# Antibody substitutions against a fission yeast SWIRM domain

A lone tryptophan stood out in the binding site, a patch of helices and loops on the SWIRM domain of Schizosaccharomyces pombe lysine-specific histone demethylase 2. The binder was an antibody Fv.

Target sequence: AAEAARKCNLDPRALESFEQHMLSDRLHDPVVLFHYFQIRNSICWLWIKNPTHAISRVEAQGVCVDRCLFQLASLAYEFLVRYGYINYGCLSFDSSF

Starting Fv: VH: QVQLQESGPGLVKPSETLSLTCTVSGFSVSSYFWHWVRQAPGKGLEWLGVINPDGIANYNTPFTSRLTISVDTSKNQFSLKLSSVTAADTAVYYCARQYTDRLDHWGQGTLVTVSS VL: EIVLTQSPDFQSVTPKEKVTITCRASQSVEKVLHWYQQKPDQSPKLLIKHASTLESGIPSRFSGSGSGTDFTLTINSLEAEDAATYYCQQAYELPLTFGQGTKLEIK

The two are predicted to dock like this:
């Protein structure tokens, strides 16, 4: 999962600046933040495994071992899609920047 | 070309475990999310749960204590076990493939009757 | 969890007439609302995805509209083969939920 985050140009243990702006007031607790990164990195893994298959919100929630984490999965999903870290065809690993 | 087929006993005694298998052809079971949905006679569709390619399952709230969904990649199958069944669990059970966010392929369904 | 309420539960309809079925969600599902058709003794079949996009092979007499909480399935000229039960289903978040169904019969 951490390696998948790196392949998506994300630090697997830190919020990006846009991510901080969007979400930081909802991720104050270090334990919550730890779970958030585990979930975000796992969503990146789903994307990297098959980058021709757009990831849905329910697929993002489906990385969670417990339903109490679904809200964190939705937050991570919204960040990743909104800022183009997943679900774009032109930025697959078969494409040049 | 994707085909899903449910199999398992059609009759299960109360308090026992209902066990069903969905055999997948046309795609690897490791490539998609896979669902179980049931329908009691004359009633609507009820979502039971899903399993993802990494073997993580999520269950509908009423079933969390009784339901297990699992995958067998060597046989290209995924399975349902529902413990402690009652007559209320009598239904047609469907397996289905998730494509992105929709259930685009469904098995034919198998009726399971819970009766003494 | 998101509750979907369909209306009507049942409708008896004359061939060639227009049929409208509604689905109301208890909270916004944006456009992530699908419609399934289930003919007697058959498994459900995906009909419309994302509120308004017809699945491949579905006749053009079917259409869908809506966003947020209010959605509509329309059959513009009912044919005898359209006698079935229709379900809306949200896939915006887990758990997936279905409407209670709308059964259409031909007069």
């Amino acid at each position: 999962a951490a390696e998948a985050a790196r392949k998506c140009n994300l630090d697997p243990r830190a919020l990006e600046s846009f991510e901080q702006h969007m979400l930081s007031d909802r991720l104050h607790d270090p334990v919550v933040l730890f779970h958030y990164f585990q979930i975000r990195n796992s969503i990146c893994w789903l994307w990297i495994k098959n980058p021709t298959h757009a990831i849905s919100r329910v697929e993002a929630q489906g990385v969670c071992v417990d339903r109490c984490l679904f809200q964190l999965a939705s937050l991570a999903y919204e960040f990743l899609v909104r800022y183009g870290y997943i679900n774009y065809g032109c930025l697959s690993f078969d494409s040049s920047f | 070309q994707v085909q899903l087929q449910e199999s398992g006993p059609g009759l299960v005694k109360p308090s026992e475990t209902l066990s069903l298998t969905c055999t997948v052809s046309g795609f690897s079971v490791s490539s998609y999310f896979w669902h179980w949905v049931r329908q009691a006679p004359g009633k609507g569709l009820e979502w039971l749960g899903v399993i993802n390619p990494d073997g993580i399952a999520n269950y509908n709230t009423p079933f969390t204590s009784r339901l297990t969904i699992s995958v067998d990649t060597s046989k290209n199958q995924f399975s349902l076990k529902l413990s402690s069944v009652t007559a209320a669990d009598t239904a047609v059970y469907y397996c289905a493939r998730q494509y992105t966010d929709r259930l685009d392929h469904w098995g034919q369904g198998t009726l399971v009757t819970v009766s003494s | 969890e998101i509750v979907l309420t369909q209306s009507p539960d049942f409708q008896s309809v004359t061939p060639k007439e227009k049929v409208t079925i509604t689905c109301r969600a208890s909270q916004s599902v944006e456009k992530v609302l699908h419609w399934y058709q289930q003919k007697p003794d058959q498994s459900p079949k995906l009909l419309i995805k994302h509120a308004s996009t017809l699945e491949s092979g579905i006749p053009s007499r079917f259409s869908g509209s809506g966003s947020g909480t209010d959605f509509t399935l329309t059959i513009n000229s009912l044919e005898a083969e359209d006698a079935a039960t229709y379900y809306c289903q949200q896939a915006y978040e887990l758990p997936l939920t279905f409407g209670q169904g709308t059964k259409l019969e031909i007069k």

All structures and binding effects here were computed, and however believable, none was measured. Numbering runs sequentially along each chain. Binder residues are marked VH or VL, and unmarked residues belong to the target. Each mutant was made from, and compared with, the best design so far, called the parent.

## 1. VH Q98T

VH Q98, in CDR-H3, only grazed target S56, V58 and E59. With threonine there, predicted affinity rose, and the mutant became the parent. VH T98 made no stable contact itself, but VH T100 gained a hydrogen bond to the A54 backbone, and VH T100 and D101 settled against S56. The shorter side chain may have let the loop seat better.

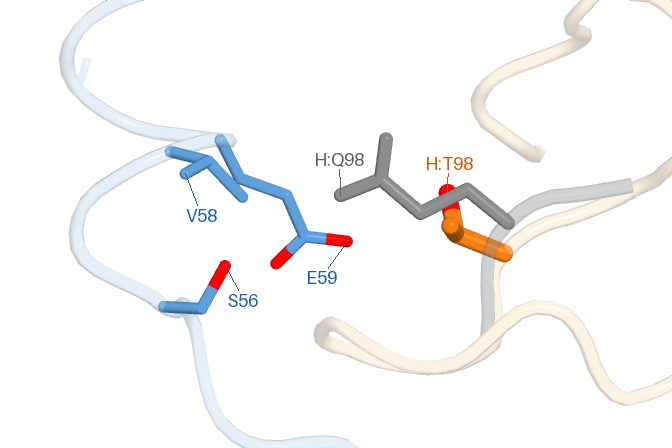
VH Q98T with target S56, V58 and E59 (old side chain gray, new orange, target blue). Only one of the repeated predictions is pictured each time, with dashes for its possible hydrogen bonds; a bond that most other predictions lack is treated as absent in the text.

## 2. VH N52T, D54I, R102Q and VL L96W

In CDR-H2, VH N52 hydrogen-bonded to the G62 backbone, while VH D54 bonded to W45 and formed a salt bridge with K49. VH R102 brushed F93 and S95, and VL L96 rested on V58. Computed binding went down sharply, and the parent was kept. The mutant could not be placed reliably. Lost polar bonds or crowding by tryptophan were possible causes, but no substitution was isolated.

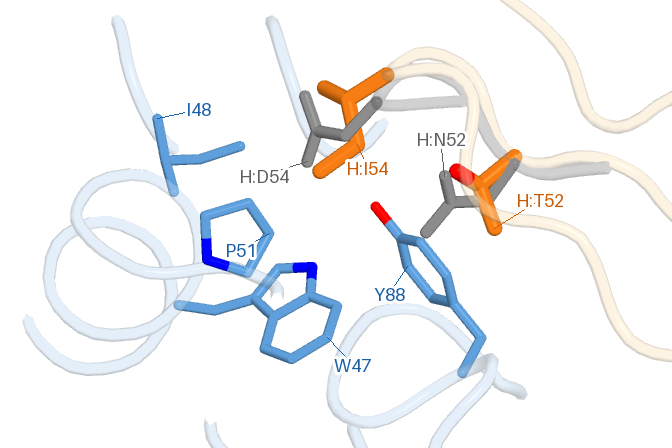
VH D54I and N52T with target W47, I48, P51 and Y88, the parent overlaid on the new pose.

## 3. VH Y99Q and VL H50T

VH Y99 lay against H53 and hydrogen-bonded to it, and VL H50 bonded to the D94 backbone. Predicted affinity held about level, so neither substitution was retained. VL T50 bonded to D94, while VH Q99 merely skimmed S92. The Fv shifted, and new contacts at N50 and H53 perhaps offset the CDR-H2 bonds it lost.

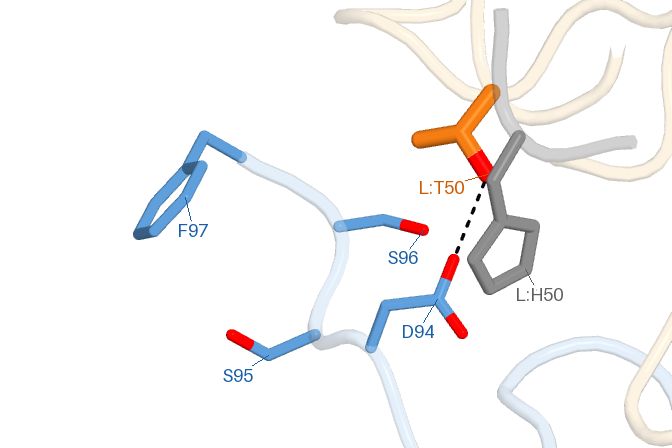
VL H50T with target D94, S95, S96 and F97.

## 4. VH N52Q and VL Y92Q

VH N52 bonded to the G62 backbone, and VL Y92 leaned on R57. The mutant roughly matched the parent in silico and was set aside. The longer VH Q52 reached the E59 backbone and lay against G62, whereas VL Q92 made only glancing contacts. VH D54 lost its bonds to W45 and K49, possibly balanced by VH F33 meeting H53 and I55.

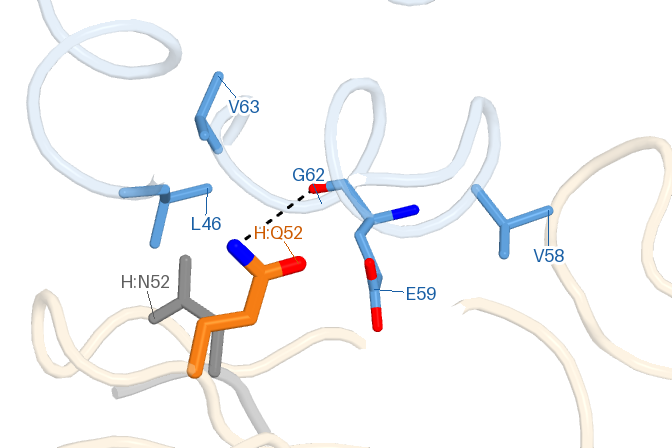
VH N52Q with target L46, V58, E59, G62 and V63.

## 5. VH D54N and I56L

VH D54 engaged W45 and K49, and VH I56 covered the hydrophobic V63 and V65. The modelled interface deteriorated, leaving the parent in place. VH L56 covered the same valines, and VH N54 hydrogen-bonded to W45 and K49 without the charge pairing. Contacts with F70, H53 and A54 were lost elsewhere, so the cost may have extended beyond the salt bridge.

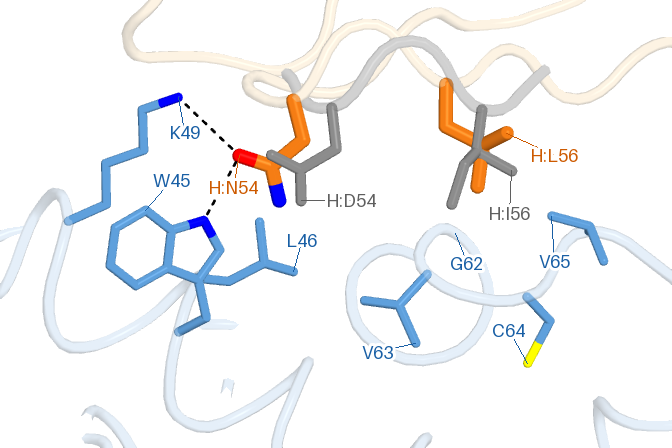
VH I56L and D54N with target W45, K49, V63 and V65.

## 6. VH D101N

VH D101 sat against S56. This small substitution was predicted to weaken binding greatly and was discarded. No trustworthy pose emerged. Asparagine nearly preserves the shape of aspartate, so the loop's negative charge may have mattered, although the S56 contact did not explain why.

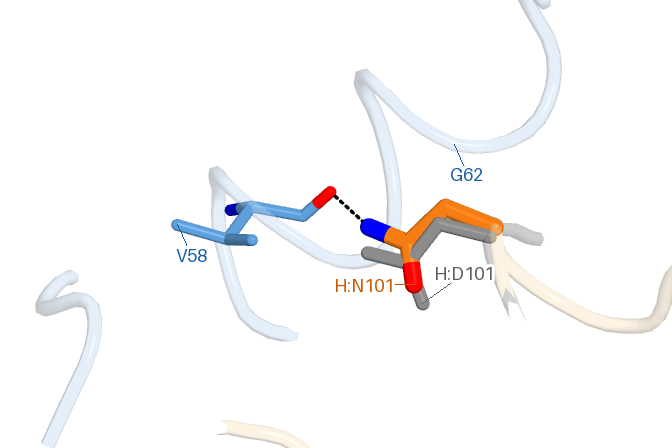
VH D101N with target V58 and G62, the parent overlaid on the new pose.

## 7. VH I56L and VL V32H

VH I56 touched V63 and V65, while VL V32 had no lasting target contact. The mutant outperformed the parent in silico and replaced it. VH L56 lay on V63, VL H32 just reached R57, and VH F33 gained H53 and I55. VH D54 lost its bonds to W45 and K49, suggesting these were dispensable. Because leucine also appeared in mutant 5, the accompanying substitutions probably accounted for the different outcomes.

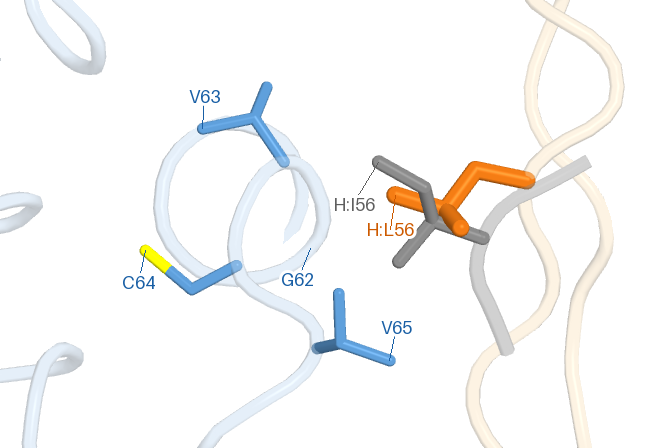
VH I56L with target G62, V63, C64 and V65.

## 8. VH S31D, F33Y, D54G and L103F

The VH S31 backbone bonded to N50, and VH F33 nestled among L46, H53, I55 and E59. VH D54 now simply rested on W45, and VH L103 had no stable contact. Computed binding went up slightly, and all four substitutions were carried forward.

VH D31 kept the N50 bond and added a salt bridge to K49. VH Y33 retained H53 and E59, VH G54 hardly met W45, and VH F103 stayed off the target. Pairing the lysine from CDR-H1 may have helped, but the contributions could not be separated.

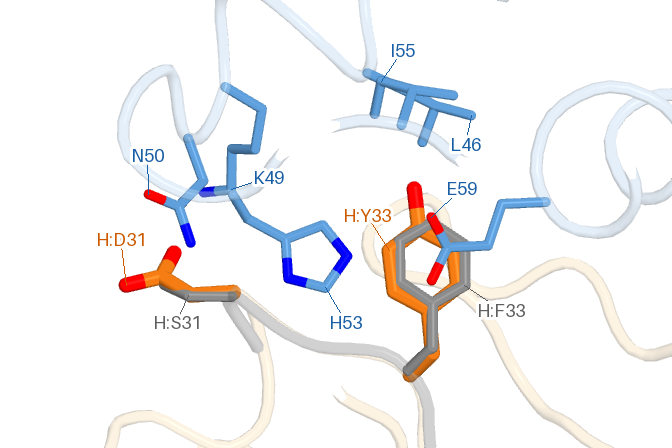
VH F33Y and S31D with target L46, K49, N50, H53, I55 and E59.

## 9. VH T100E and D101S

VH T100 lay on A54 and bonded through its backbone to S56, which VH D101 also touched. Computed binding scarcely moved, and the parent stayed. VH E100 hydrogen-bonded to S92 and the F93 backbone, and VH S101 to S56. Unlike mutant 6, this one kept an acid in the loop, which might explain why losing the aspartate was tolerated.

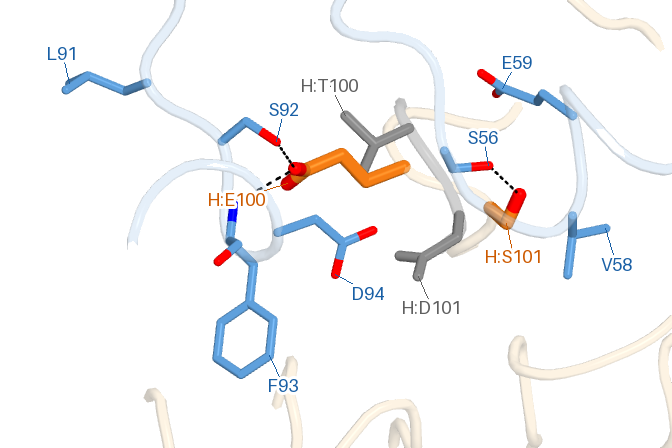
VH T100E and D101S with target S56, S92, F93 and nearby residues.

## 10. VH N52R and T98Y

VH N52 by now only brushed L46 and G62, as VH T98 did H53 and E59. Predicted affinity fell steeply, and the pair was dropped. The model found no dependable binding arrangement. Both replacements were much larger, so either could have crowded the interface.

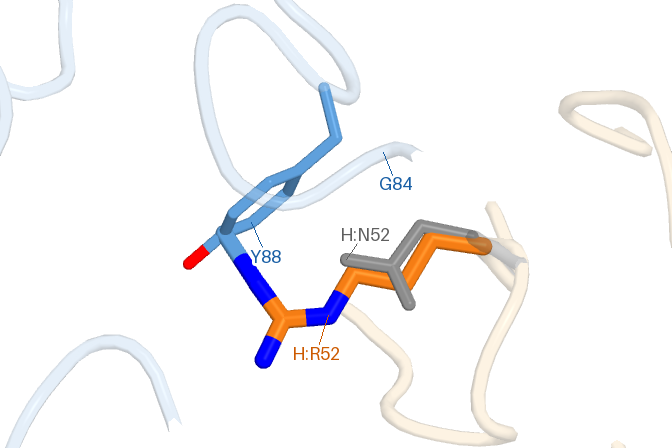
VH N52R with target G84 and Y88, the parent overlaid on the new pose.

## 11. VH T98L

VH T98 made faint contact with H53 and E59. Leucine left predicted affinity essentially unchanged and was not adopted. It grazed the same residues and V58, while gains at N50, L46 and W45 accompanied losses at G62, C64 and A54. The position apparently accepted a moderately sized aliphatic side chain without needing threonine's hydroxyl.

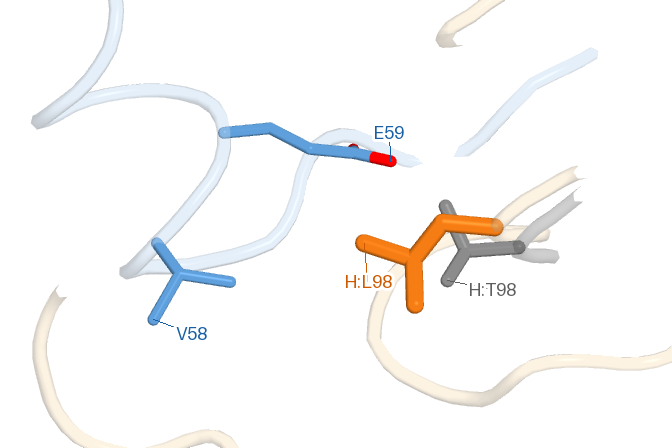
VH T98L with target V58 and E59.

## 12. VL E93D and P95D

In CDR-L3, VL E93 lightly touched V58, Q61 and F70, and VL P95 skimmed R67. The mutant underperformed in silico by a wide margin and was rejected. Its pose was too uncertain to interpret. Removing proline may have loosened the loop that held VL L94 against the target, though that substitution was not tested alone.

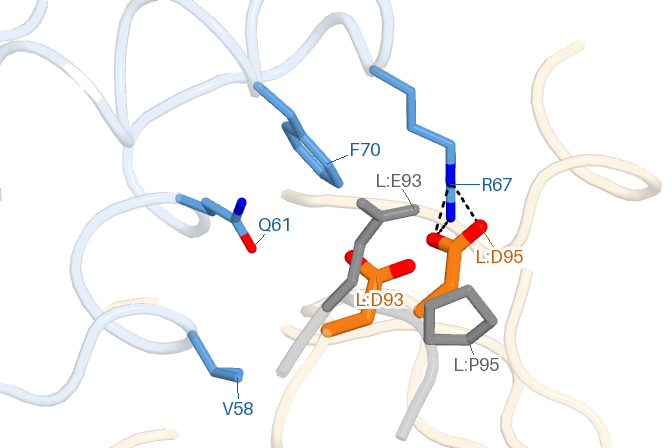
VL E93D and P95D with target V58, Q61, R67 and F70.

## 13. VH Y33F and G54N

VH Y33 pressed on H53 and E59, and VH G54 had little contact with W45. Computed binding went down, so the parent was retained. VH F33 added L46 and VH N54 lay against W45, but VH N58 lost its bond to the C64 backbone. That bond had also vanished harmlessly in mutant 11, so the contacts gave no clear explanation.

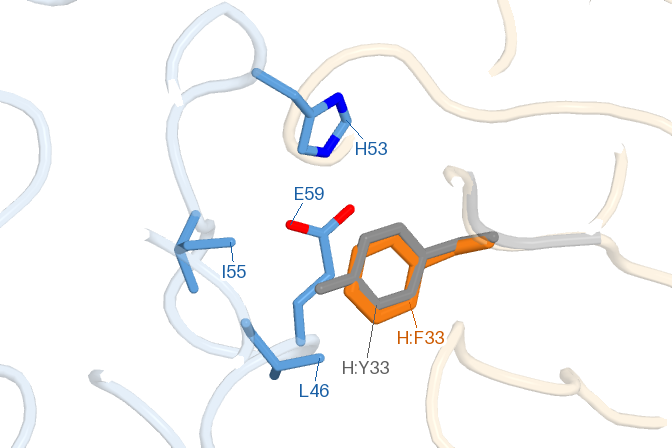
VH Y33F with target L46, H53, I55 and E59.

## 14. VH R102Y

VH R102 formed a salt bridge with D94. The mutant performed about as well in silico as the parent, which was kept. VH Y102 found no steady partner, and VL Y92 lost bonds to R57 and Q61. However, VL K31 and H32 bonded to the backbones of target F97 and D94, plausibly compensating.

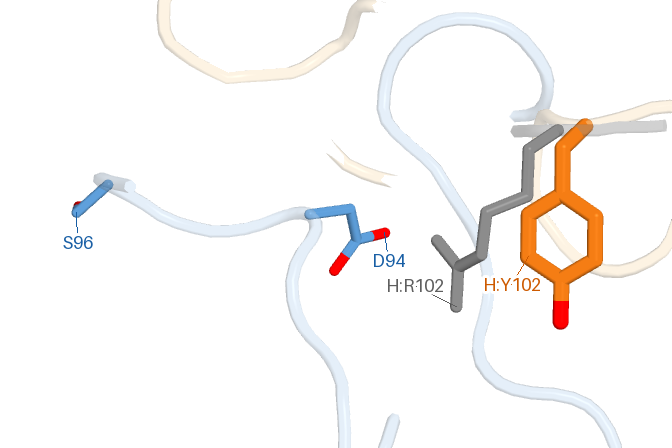
VH R102Y with target D94 and S96.

## 15. VH T100G

VH T100 contacted A54 and made a backbone hydrogen bond to S56. The modelled interface deteriorated severely, and glycine was not kept. The S56 bond survived, but the A54 packing disappeared and contacts shifted across CDR-H1 and CDR-H2. Since glutamate had been tolerated in mutant 9, the position probably needed a side chain to supply contact or restrain the loop.

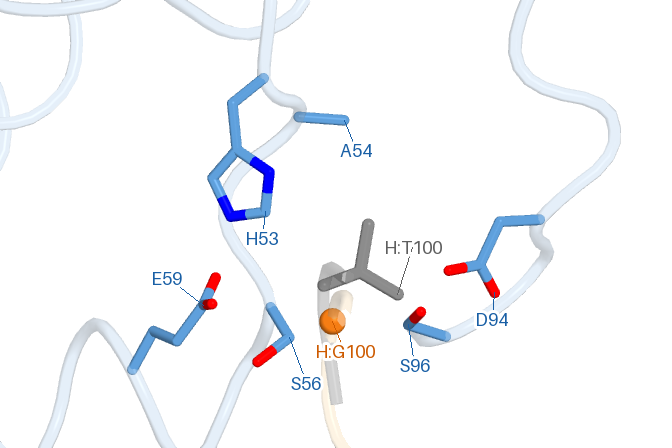
VH T100G with target H53, A54, S56, E59, D94 and S96.

## 16. VH L56N

VH L56 covered V63 and V65. Predicted affinity stayed about the same, and the parent stood. VH N56 hydrogen-bonded to the G62 and V63 backbones instead. This stretch offered both greasy side chains and accessible peptide groups, so one kind of contact seemingly replaced the other.

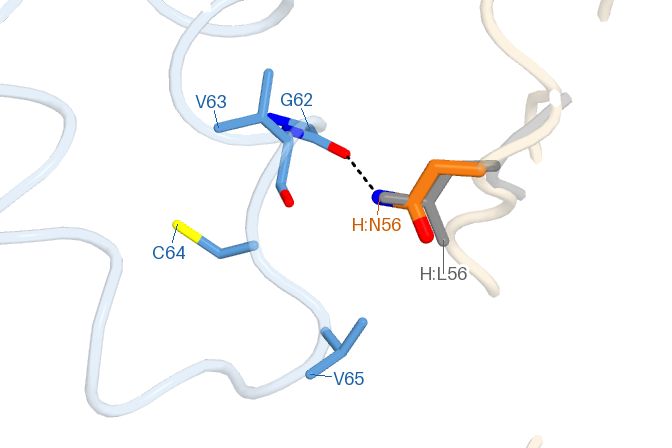
VH L56N with target G62, V63, C64 and V65.

## The final design and what the target favored

The best design was mutant 8, carrying VH S31D, F33Y, D54G, I56L, Q98T and L103F with VL V32H. It far outperformed the starting Fv in silico, and its interface was predicted with moderate confidence.

Final Fv: VH: QVQLQESGPGLVKPSETLSLTCTVSGFSVSDYYWHWVRQAPGKGLEWLGVINPGGLANYNTPFTSRLTISVDTSKNQFSLKLSSVTAADTAVYYCARTYTDRFDHWGQGTLVTVSS VL: EIVLTQSPDFQSVTPKEKVTITCRASQSVEKHLHWYQQKPDQSPKLLIKHASTLESGIPSRFSGSGSGTDFTLTINSLEAEDAATYYCQQAYELPLTFGQGTKLEIK

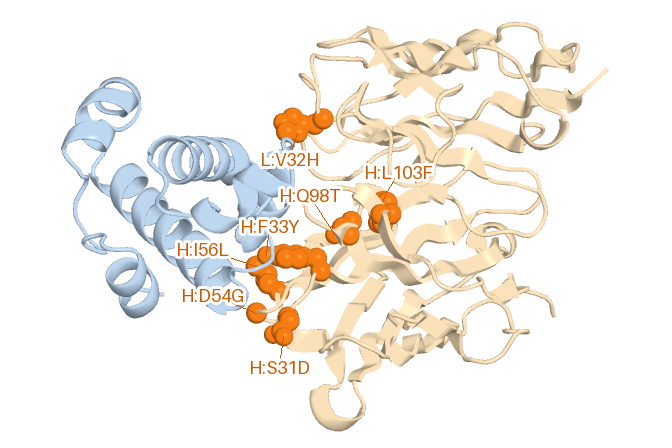
The final complex, with the target pale blue, the binder pale orange and side chains changed from the start as orange spheres.

In CDR-H3, the predictions favored threonine at VH 100 against A54 and S56, an acid at VH 101 or possibly next door, and threonine or leucine at VH 98. VH 56 could meet the V63 region with either leucine packing or asparagine hydrogen bonds. An acidic VH D31 facing K49, an aromatic VH Y33 on H53 and E59, and a small VH G54 were favored only slightly, as part of a group. On the light chain, aromatic VL Y92 held R57, and hydrophobic VL L94 covered V58, Q61 and F70. Hydrogen bonding to W45 and the salt bridge to D94 appeared replaceable.

The predictions argued most clearly against glycine at VH 100 and against neutralizing VH D101 alone. Less certainly, because the substitutions came in combinations, they disfavored arginine at VH 52 with tyrosine at VH 98, asparagine or isoleucine at VH 54, tryptophan at VL 96, and loss of VL P95.